# A helical minibinder against a TenI-domain protein

A valine at the end of a helix marks this site on a thiamine phosphate synthase/TenI domain-containing protein from Dactylosporangium. An 80-residue minibinder was mutated against it, each mutant being compared with the best design so far, the parent. Nothing here was measured: structures and outcomes were all computed.

Target: MVTPLILFTDRRQAQRPLDEVVNRAIDGGARLVVLGEEDLPAAQRQDLADRLRVMLDGVKGRLVLAEDATAFRKCHNLDDLVAAADAGVGFATLSPIYPTRSKPGYGPPLGLAALARMALVVPVPVYALGGVDSPQRVRDCLDQGASGVAVMGAVMRAEDPARFVKELLTV

Starting binder: MEEFVKALAREVRENGDITALKVLMYYIYSGKAKEEESREIVKEIRKAAEELGIDLQELKKSFFKNPEKIKEKLEEYEKR

Folding the sequences together gives this model.
Amino acid sequence: MVTPLILFTDRRQAQRPLDEVVNRAIDGGARLVVLGEEDLPAAQRQDLADRLRVMLDGVKGRLVLAEDATAFRKCHNLDDLVAAADAGVGFATLSPIYPTRSKPGYGPPLGLAALARMALVVPVPVYALGGVDSPQRVRDCLDQGASGVAVMGAVMRAEDPARFVKELLTV
Amino acid sequence: MEEFVKALAREVRENGDITALKVLMYYIYSGKAKEEESREIVKEIRKAAEELGIDLQELKKSFFKNPEKIKEKLEEYEKR
Repeated sequence: MVTPLILFTDRRQAQRPLDEVVNRAIDGGARLVVLGEEDLPAAQRQDLADRLRVMLDGVKGRLVLAEDATAFRKCHNLDDLVAAADAGVGFATLSPIYPTRSKPGYGPPLGLAALARMALVVPVPVYALGGVDSPQRVRDCLDQGASGVAVMGAVMRAEDPARFVKELLTV
Repeated sequence: MEEFVKALAREVRENGDITALKVLMYYIYSGKAKEEESREIVKEIRKAAEELGIDLQELKKSFFKNPEKIKEKLEEYEKR
């Protein structure tokens, strides 16, 4: 599956039940969701995953578990991306590109220059993550060579997740 | 934008020169390009790859095998 947007969940930032946020994000065009919530009891997390899979199956989308290191890797530098490419994963995130509220204190933002230097040459699809919360920032990341963008807190906190996702996808 | 970068892009499109494509990739990778330059170069690389039917992920694999050889080629083009 090739998608321009990946949604990471974080129920603690959500202003409404996570199921509703994800359902509305899907209405806006989200098709690939990475399920975090690893601190939930295993049975509760499995029930959540099952419900989200039903939603995503309805739109031919995909659910990925955050700990699935064969599906993707979370990367912060070139060495991480090279390792992800060597592992043959389906995609990698590169973060943080911009300042972000979702993971405060994670070093200085990498910026668009670093994204350009890494995304175009590493043989794995790279998704820009961290502060990519406006259509202009999405456009800037794509213009610098990203395969797409990944969002988390901006969608979780959005008053209208469907509209927010739709706006990011129409760049 | 650097005149040689534009000439390189034309050479790729007109002659199918895959090495010239990799040289454009190295120009960005090395940090020589300013932000606005990198935006335009990425556009040119994508356009050339689309016109030539090149899979960018396969191109990246080929580039990554030996980037130092591509550095040498960039130095040759800069002297022309």

The binder's second and fourth helices initially met around that valine, the target's Val121, while its third lay against the target's Gln144.

## S30A and E35F

The binder's Ser30 grazed the target's Arg117, and its Glu35 touched the target's Leu112 and hydrogen-bonded through the backbone to Gln144. With S30A and E35F, the binder was predicted to bind about as tightly, and the parent stayed. Phe35 lay against the same target residues, perhaps offsetting a lost salt bridge between binder Arg39 and target Asp140.

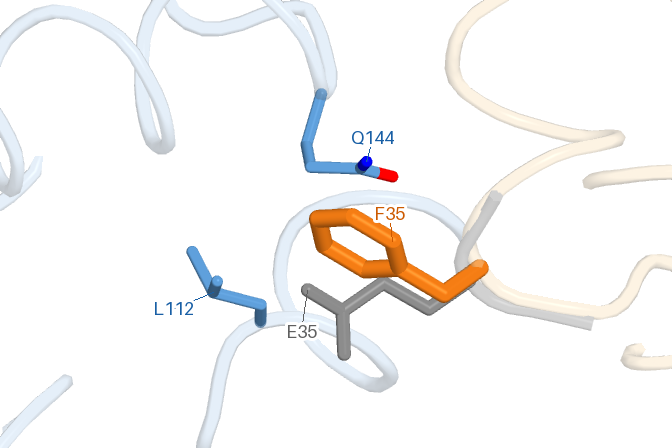
E35F beside target Leu112 and Gln144, with the old side chain gray, the new one orange and target residues blue. Here and below, any dashes link polar atoms that lie close in one sampled model; the description keeps to bonds found in a majority of the models.

## I28E, S30Y and V42Q

Besides Ser30, this mutant replaced Ile28, which rested on target Ala116, and Val42, which rested on target Gln144 and Gly145. The mutations greatly reduced predicted binding. No reliable complex emerged, so polar groups at formerly nonpolar contacts are only a suspected cause.

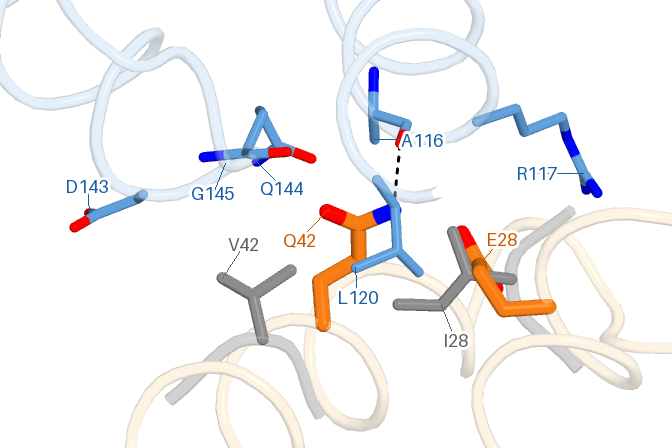
V42Q and I28E near target Ala116, Arg117 and Gln144.

## E35D and F64H

Glu35 again lay by target Leu112 and Gln144, while Phe64 touched target Val82. Together, E35D and F64H strengthened modelled binding, and this mutant became the parent. Asp35 met the target's Ala113 and formed a salt bridge with its Arg117. His64 lay along target Val121 to Pro123 and hydrogen-bonded to the Val121 backbone, as phenylalanine's side chain cannot. Either polar contact could have helped.

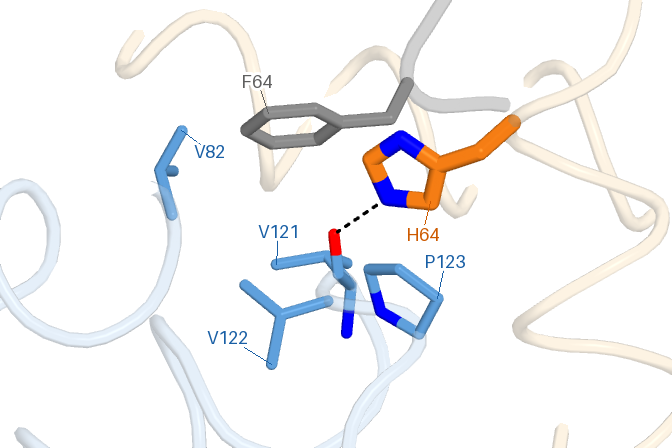
F64H with target Val82, Val121, Val122 and Pro123.

## Y29L and Q57E

Tyr29 covered target Val121, and Gln57 hydrogen-bonded to the backbone of target Pro123 and touched Pro125. After Y29L and Q57E, predicted binding deteriorated sharply. Leu29 kept Val121 and reached target Leu78, but Glu57 made no lasting contact. Glutamate cannot donate a hydrogen bond to a backbone carbonyl, making Q57E the likelier cause.

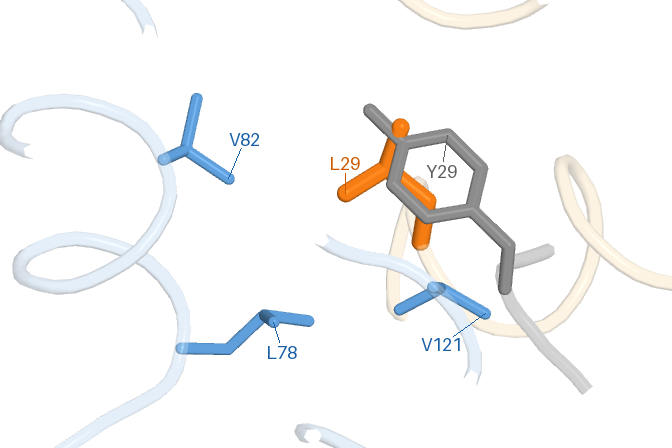
Y29L near target Leu78, Val82 and Val121.

## V42A, R46M, K60V and H64Q

Val42 touched target Ala116, Leu120 and Gln144, and Arg46 paired with target Asp143. Lys60 hydrogen-bonded to the target backbone at Ala119 and Val124, as His64 did at Val121. With all four replaced, the binder was predicted to bind far less tightly. Its placement was too uncertain to single out a cause.

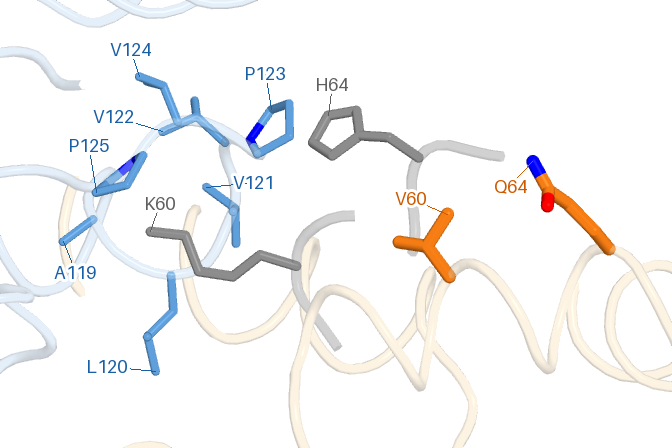
K60V and H64Q, superposed on the parent's pose, beside target Ala119 to Pro125.

## M25F, S38G, R39I and V42I

Met25 brushed target Leu120 and Val121, while Ser38, Arg39 and Val42 all touched target Ala116. These mutations cut computed binding steeply. Phe25 settled on Leu120 and Val121, and Ile42 on target Ala116 and Arg117, but Gly38 and Ile39 disengaged. A weakened grip by the binder's third helix may have outweighed the added packing.

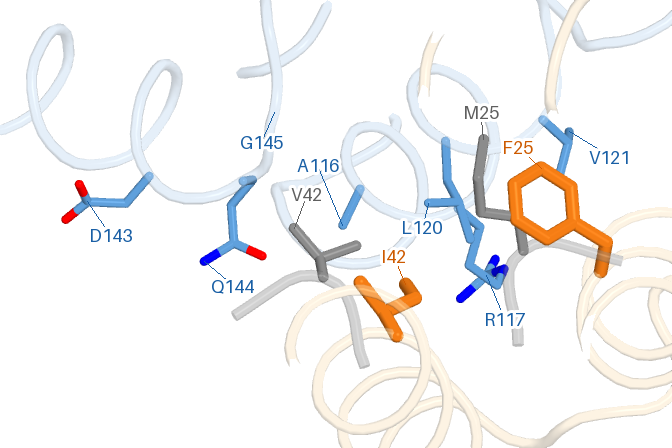
V42I and M25F with target Ala116, Arg117, Leu120 and Val121.

## Y29W, K61W and H64R

Tyr29 and His64 both touched target Val121, and Lys61 skimmed target Pro123. The three mutations greatly weakened predicted binding. No dependable pose was found; the larger side chains may have crowded the site.

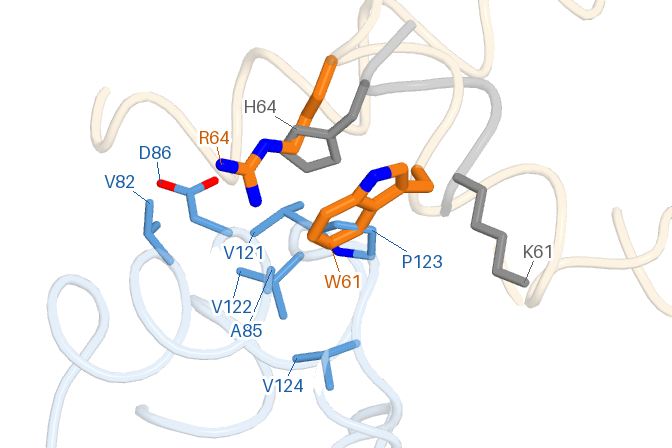
H64R and K61W, superposed on the parent's pose, near target Val82, Asp86 and Pro123.

## Y29A, A33Q and P67R

Tyr29 lay on target Val121, whereas Ala33 and Pro67 had no steady partner. After Y29A, A33Q and P67R, predicted binding improved, giving a new parent. The binder shifted, and Asp35 lost its salt bridge. Ala29 still touched Val121, Gln33 grazed target Arg117, and Arg67 hydrogen-bonded to the Val121 backbone. Removing a proline may also have steadied the fourth helix, though no mutation was tested alone.

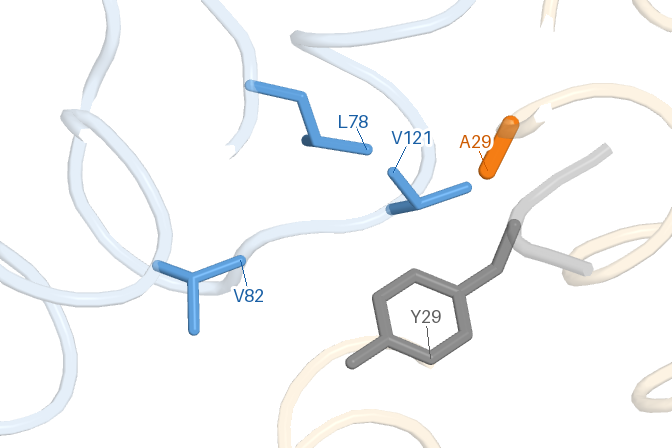
Y29A near target Leu78, Val82 and Val121.

## I28L, R39L, A48L and E58K

Ile28 touched target Arg117 and hydrogen-bonded to it through the binder's backbone. Arg39 skimmed target Gln144, while Ala48 and Glu58 made no stable contact. With these mutations the binder was predicted to bind more tightly, and all four were carried forward. Leu28 stayed on Arg117, and the backbone bond passed to Ala29. Leu39 gained a nonpolar contact with target Ala113, a plausible contributor. Leu48 and Lys58 remained unengaged.

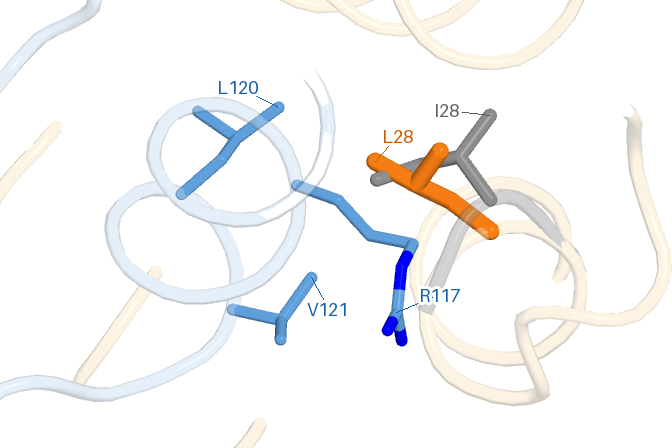
I28L with target Arg117, Leu120 and Val121.

## I45V and K60F

Ile45 touched target Leu120. Lys60 stretched across target Leu120, Val122 and Pro123 and hydrogen-bonded to the Ala119 backbone. The two mutations markedly reduced modelled binding. Val45 kept its contact, but Phe60 moved to target Val82 and Val121. A ring probably could not replace lysine's flexible stem and hydrogen-bonding tip.

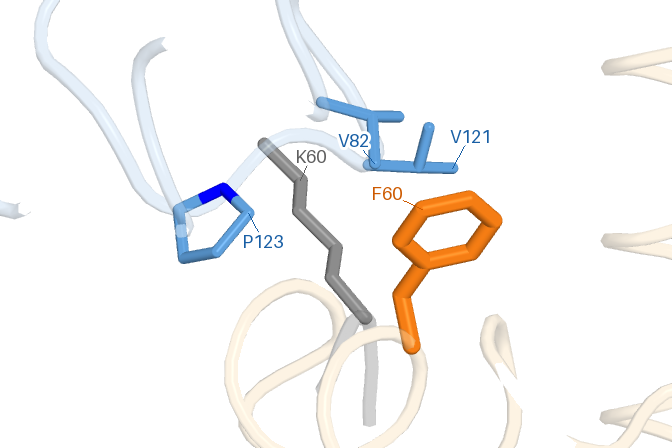
K60F near target Val82, Val121 and Pro123, with the parent superposed on the mutant's pose.

## K60E and R67H

Lys60 and Arg67 hydrogen-bonded to the target backbone at Ala119 and Val121, respectively. K60E and R67H severely weakened predicted binding. Glu60 still lay along target Leu120 to Pro123, yet both bonds vanished and His67 lost touch. Carbonyls at a helix end favor positive donors, so an acid there was probably a poor match.

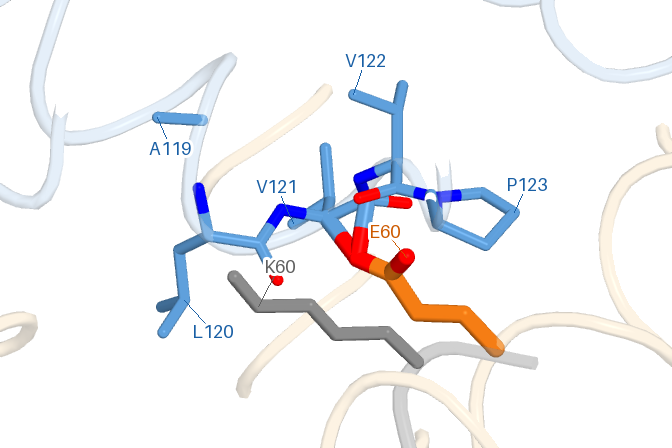
K60E beside target Ala119 to Pro123.

## D35E and L39R

Asp35 and Leu39 both rested on target Ala113. After D35E and L39R restored the starting residues, computed binding deteriorated. Glu35 kept Ala113, and Arg39 turned to form a salt bridge with target Asp143. That apparently did not repay the loss of leucine packing and of the hydrogen bonds from binder Ala29 and Lys60.

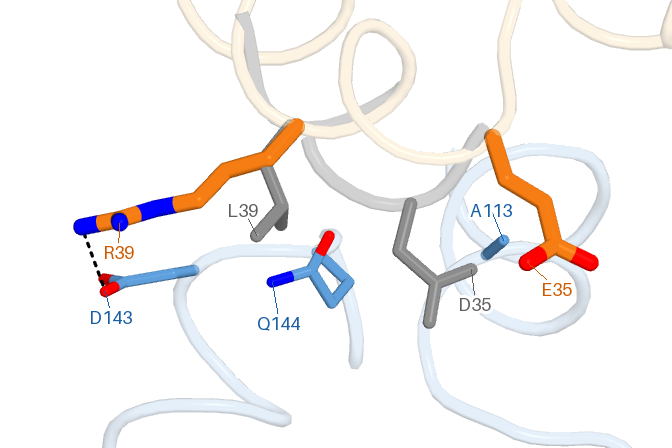
L39R and D35E near target Ala113, Asp143 and Gln144, with the parent superposed on the mutant's pose.

## A29Y and E72K

Ala29 touched target Val121 and bonded through its backbone to target Arg117; Glu72 had no steady partner. With A29Y and E72K, the binder was predicted to bind about as tightly, so the parent was retained. Tyr29 preserved both interactions and reached target Leu78, while Lys72 stayed free. Binder Arg67 lost its hydrogen bond, suggesting that neither this bond nor a small residue at 29 was essential.

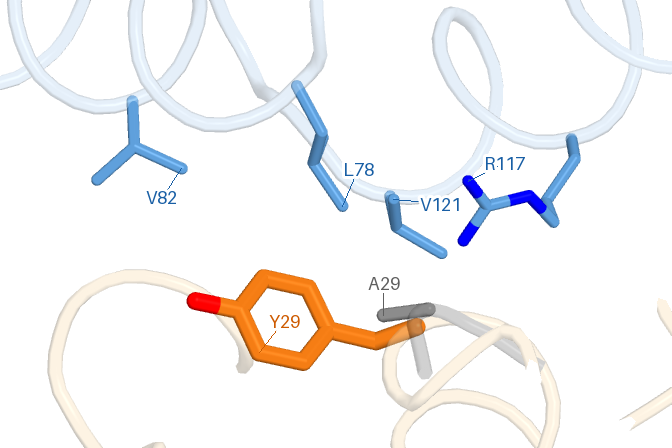
A29Y with target Leu78, Val82, Arg117 and Val121.

## S38Q, K60W, F63T and H64M

Ser38 grazed target Arg117, Lys60 bonded to target Ala119, and Phe63 touched target Val121. His64 now lay on target Val82, Ala85 and Pro123 and hydrogen-bonded to Asp86. The four mutations greatly reduced predicted binding. In a shifted pose, Gln38 bonded to Arg117, but Trp60 touched only Val121, and Thr63 and Met64 disengaged. The fourth helix had apparently lost much of its hold.

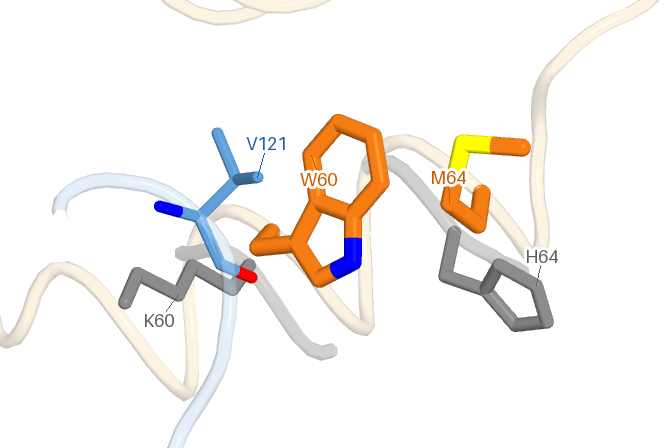
K60W and H64M near target Val121, with the parent superposed on the mutant's pose.

## D35L, L56F and R67L

Asp35 touched target Ala113, Leu56 touched target Leu120, and Arg67 bonded to the target's Val121 backbone. These mutations strongly weakened modelled binding. Leu35 and Phe56 kept the same partners, while Leu67 had none, and binder Ala29 lost its bond to target Arg117. The contacts do not fully explain so large a drop.

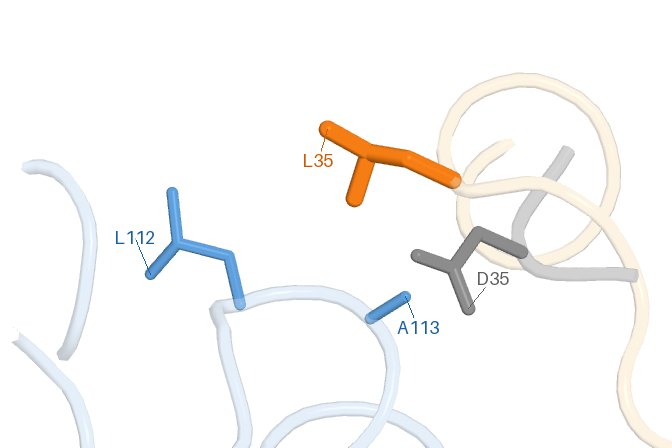
D35L beside target Leu112 and Ala113.

## L28F and G31T

Leu28 lay against target Arg117, which Gly31 only brushed. After L28F and G31T, predicted binding deteriorated substantially. Both new residues merely skimmed Arg117, which bonded to binder Ser38 instead of Ala29. Added bulk may have disturbed the fit around the arginine.

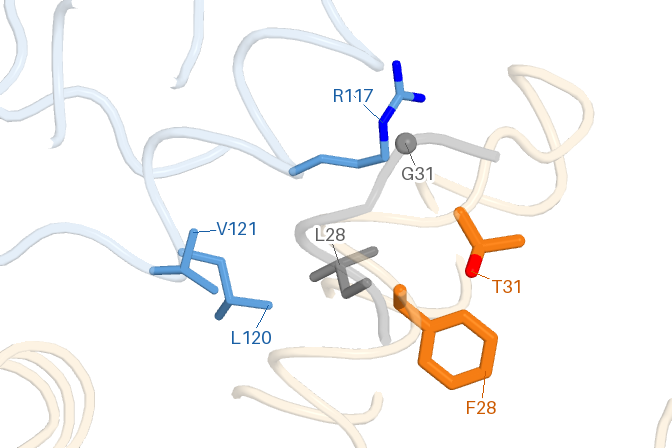
L28F and G31T near target Arg117, Leu120 and Val121.

## What the target wants

The best design was the mutant that introduced I28L, R39L, A48L and E58K, having inherited E35D, F64H, Y29A, A33Q and P67R. It was predicted to bind far better than the start, with a confidently modelled interface.

Final binder: MEEFVKALAREVRENGDITALKVLMYYLASGKQKDEESLEIVKEIRKLAEELGIDLQKLKKSFHKNREKIKEKLEEYEKR

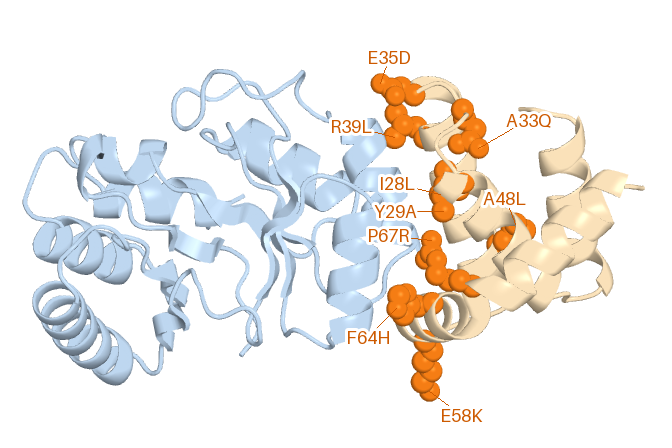
The final complex, with the target pale blue, the binder pale orange and side chains differing from the start as orange spheres.

Although mutations always came in groups, the predictions favored nonpolar cover for the target's helix: binder Leu39 on Ala113, binder Val42, Ile45 and Leu56 on Leu120, and binder Met25 and Phe63 on Val121. Target Arg117 suited an aliphatic residue at binder position 28 and a backbone bond from position 29, which accepted alanine or tyrosine.

The predictions also favored hydrogen-bond donors facing the target backbone from Ala119 to Pro123, notably binder Lys60 and Gln57 and, less certainly, Arg67. Histidine at binder position 64 combined ring packing with a bond to target Asp86. They argued against acids at binder positions 57 and 60, aromatic rings at 28 and 60, and trading the leucine at 39 for a salt bridge.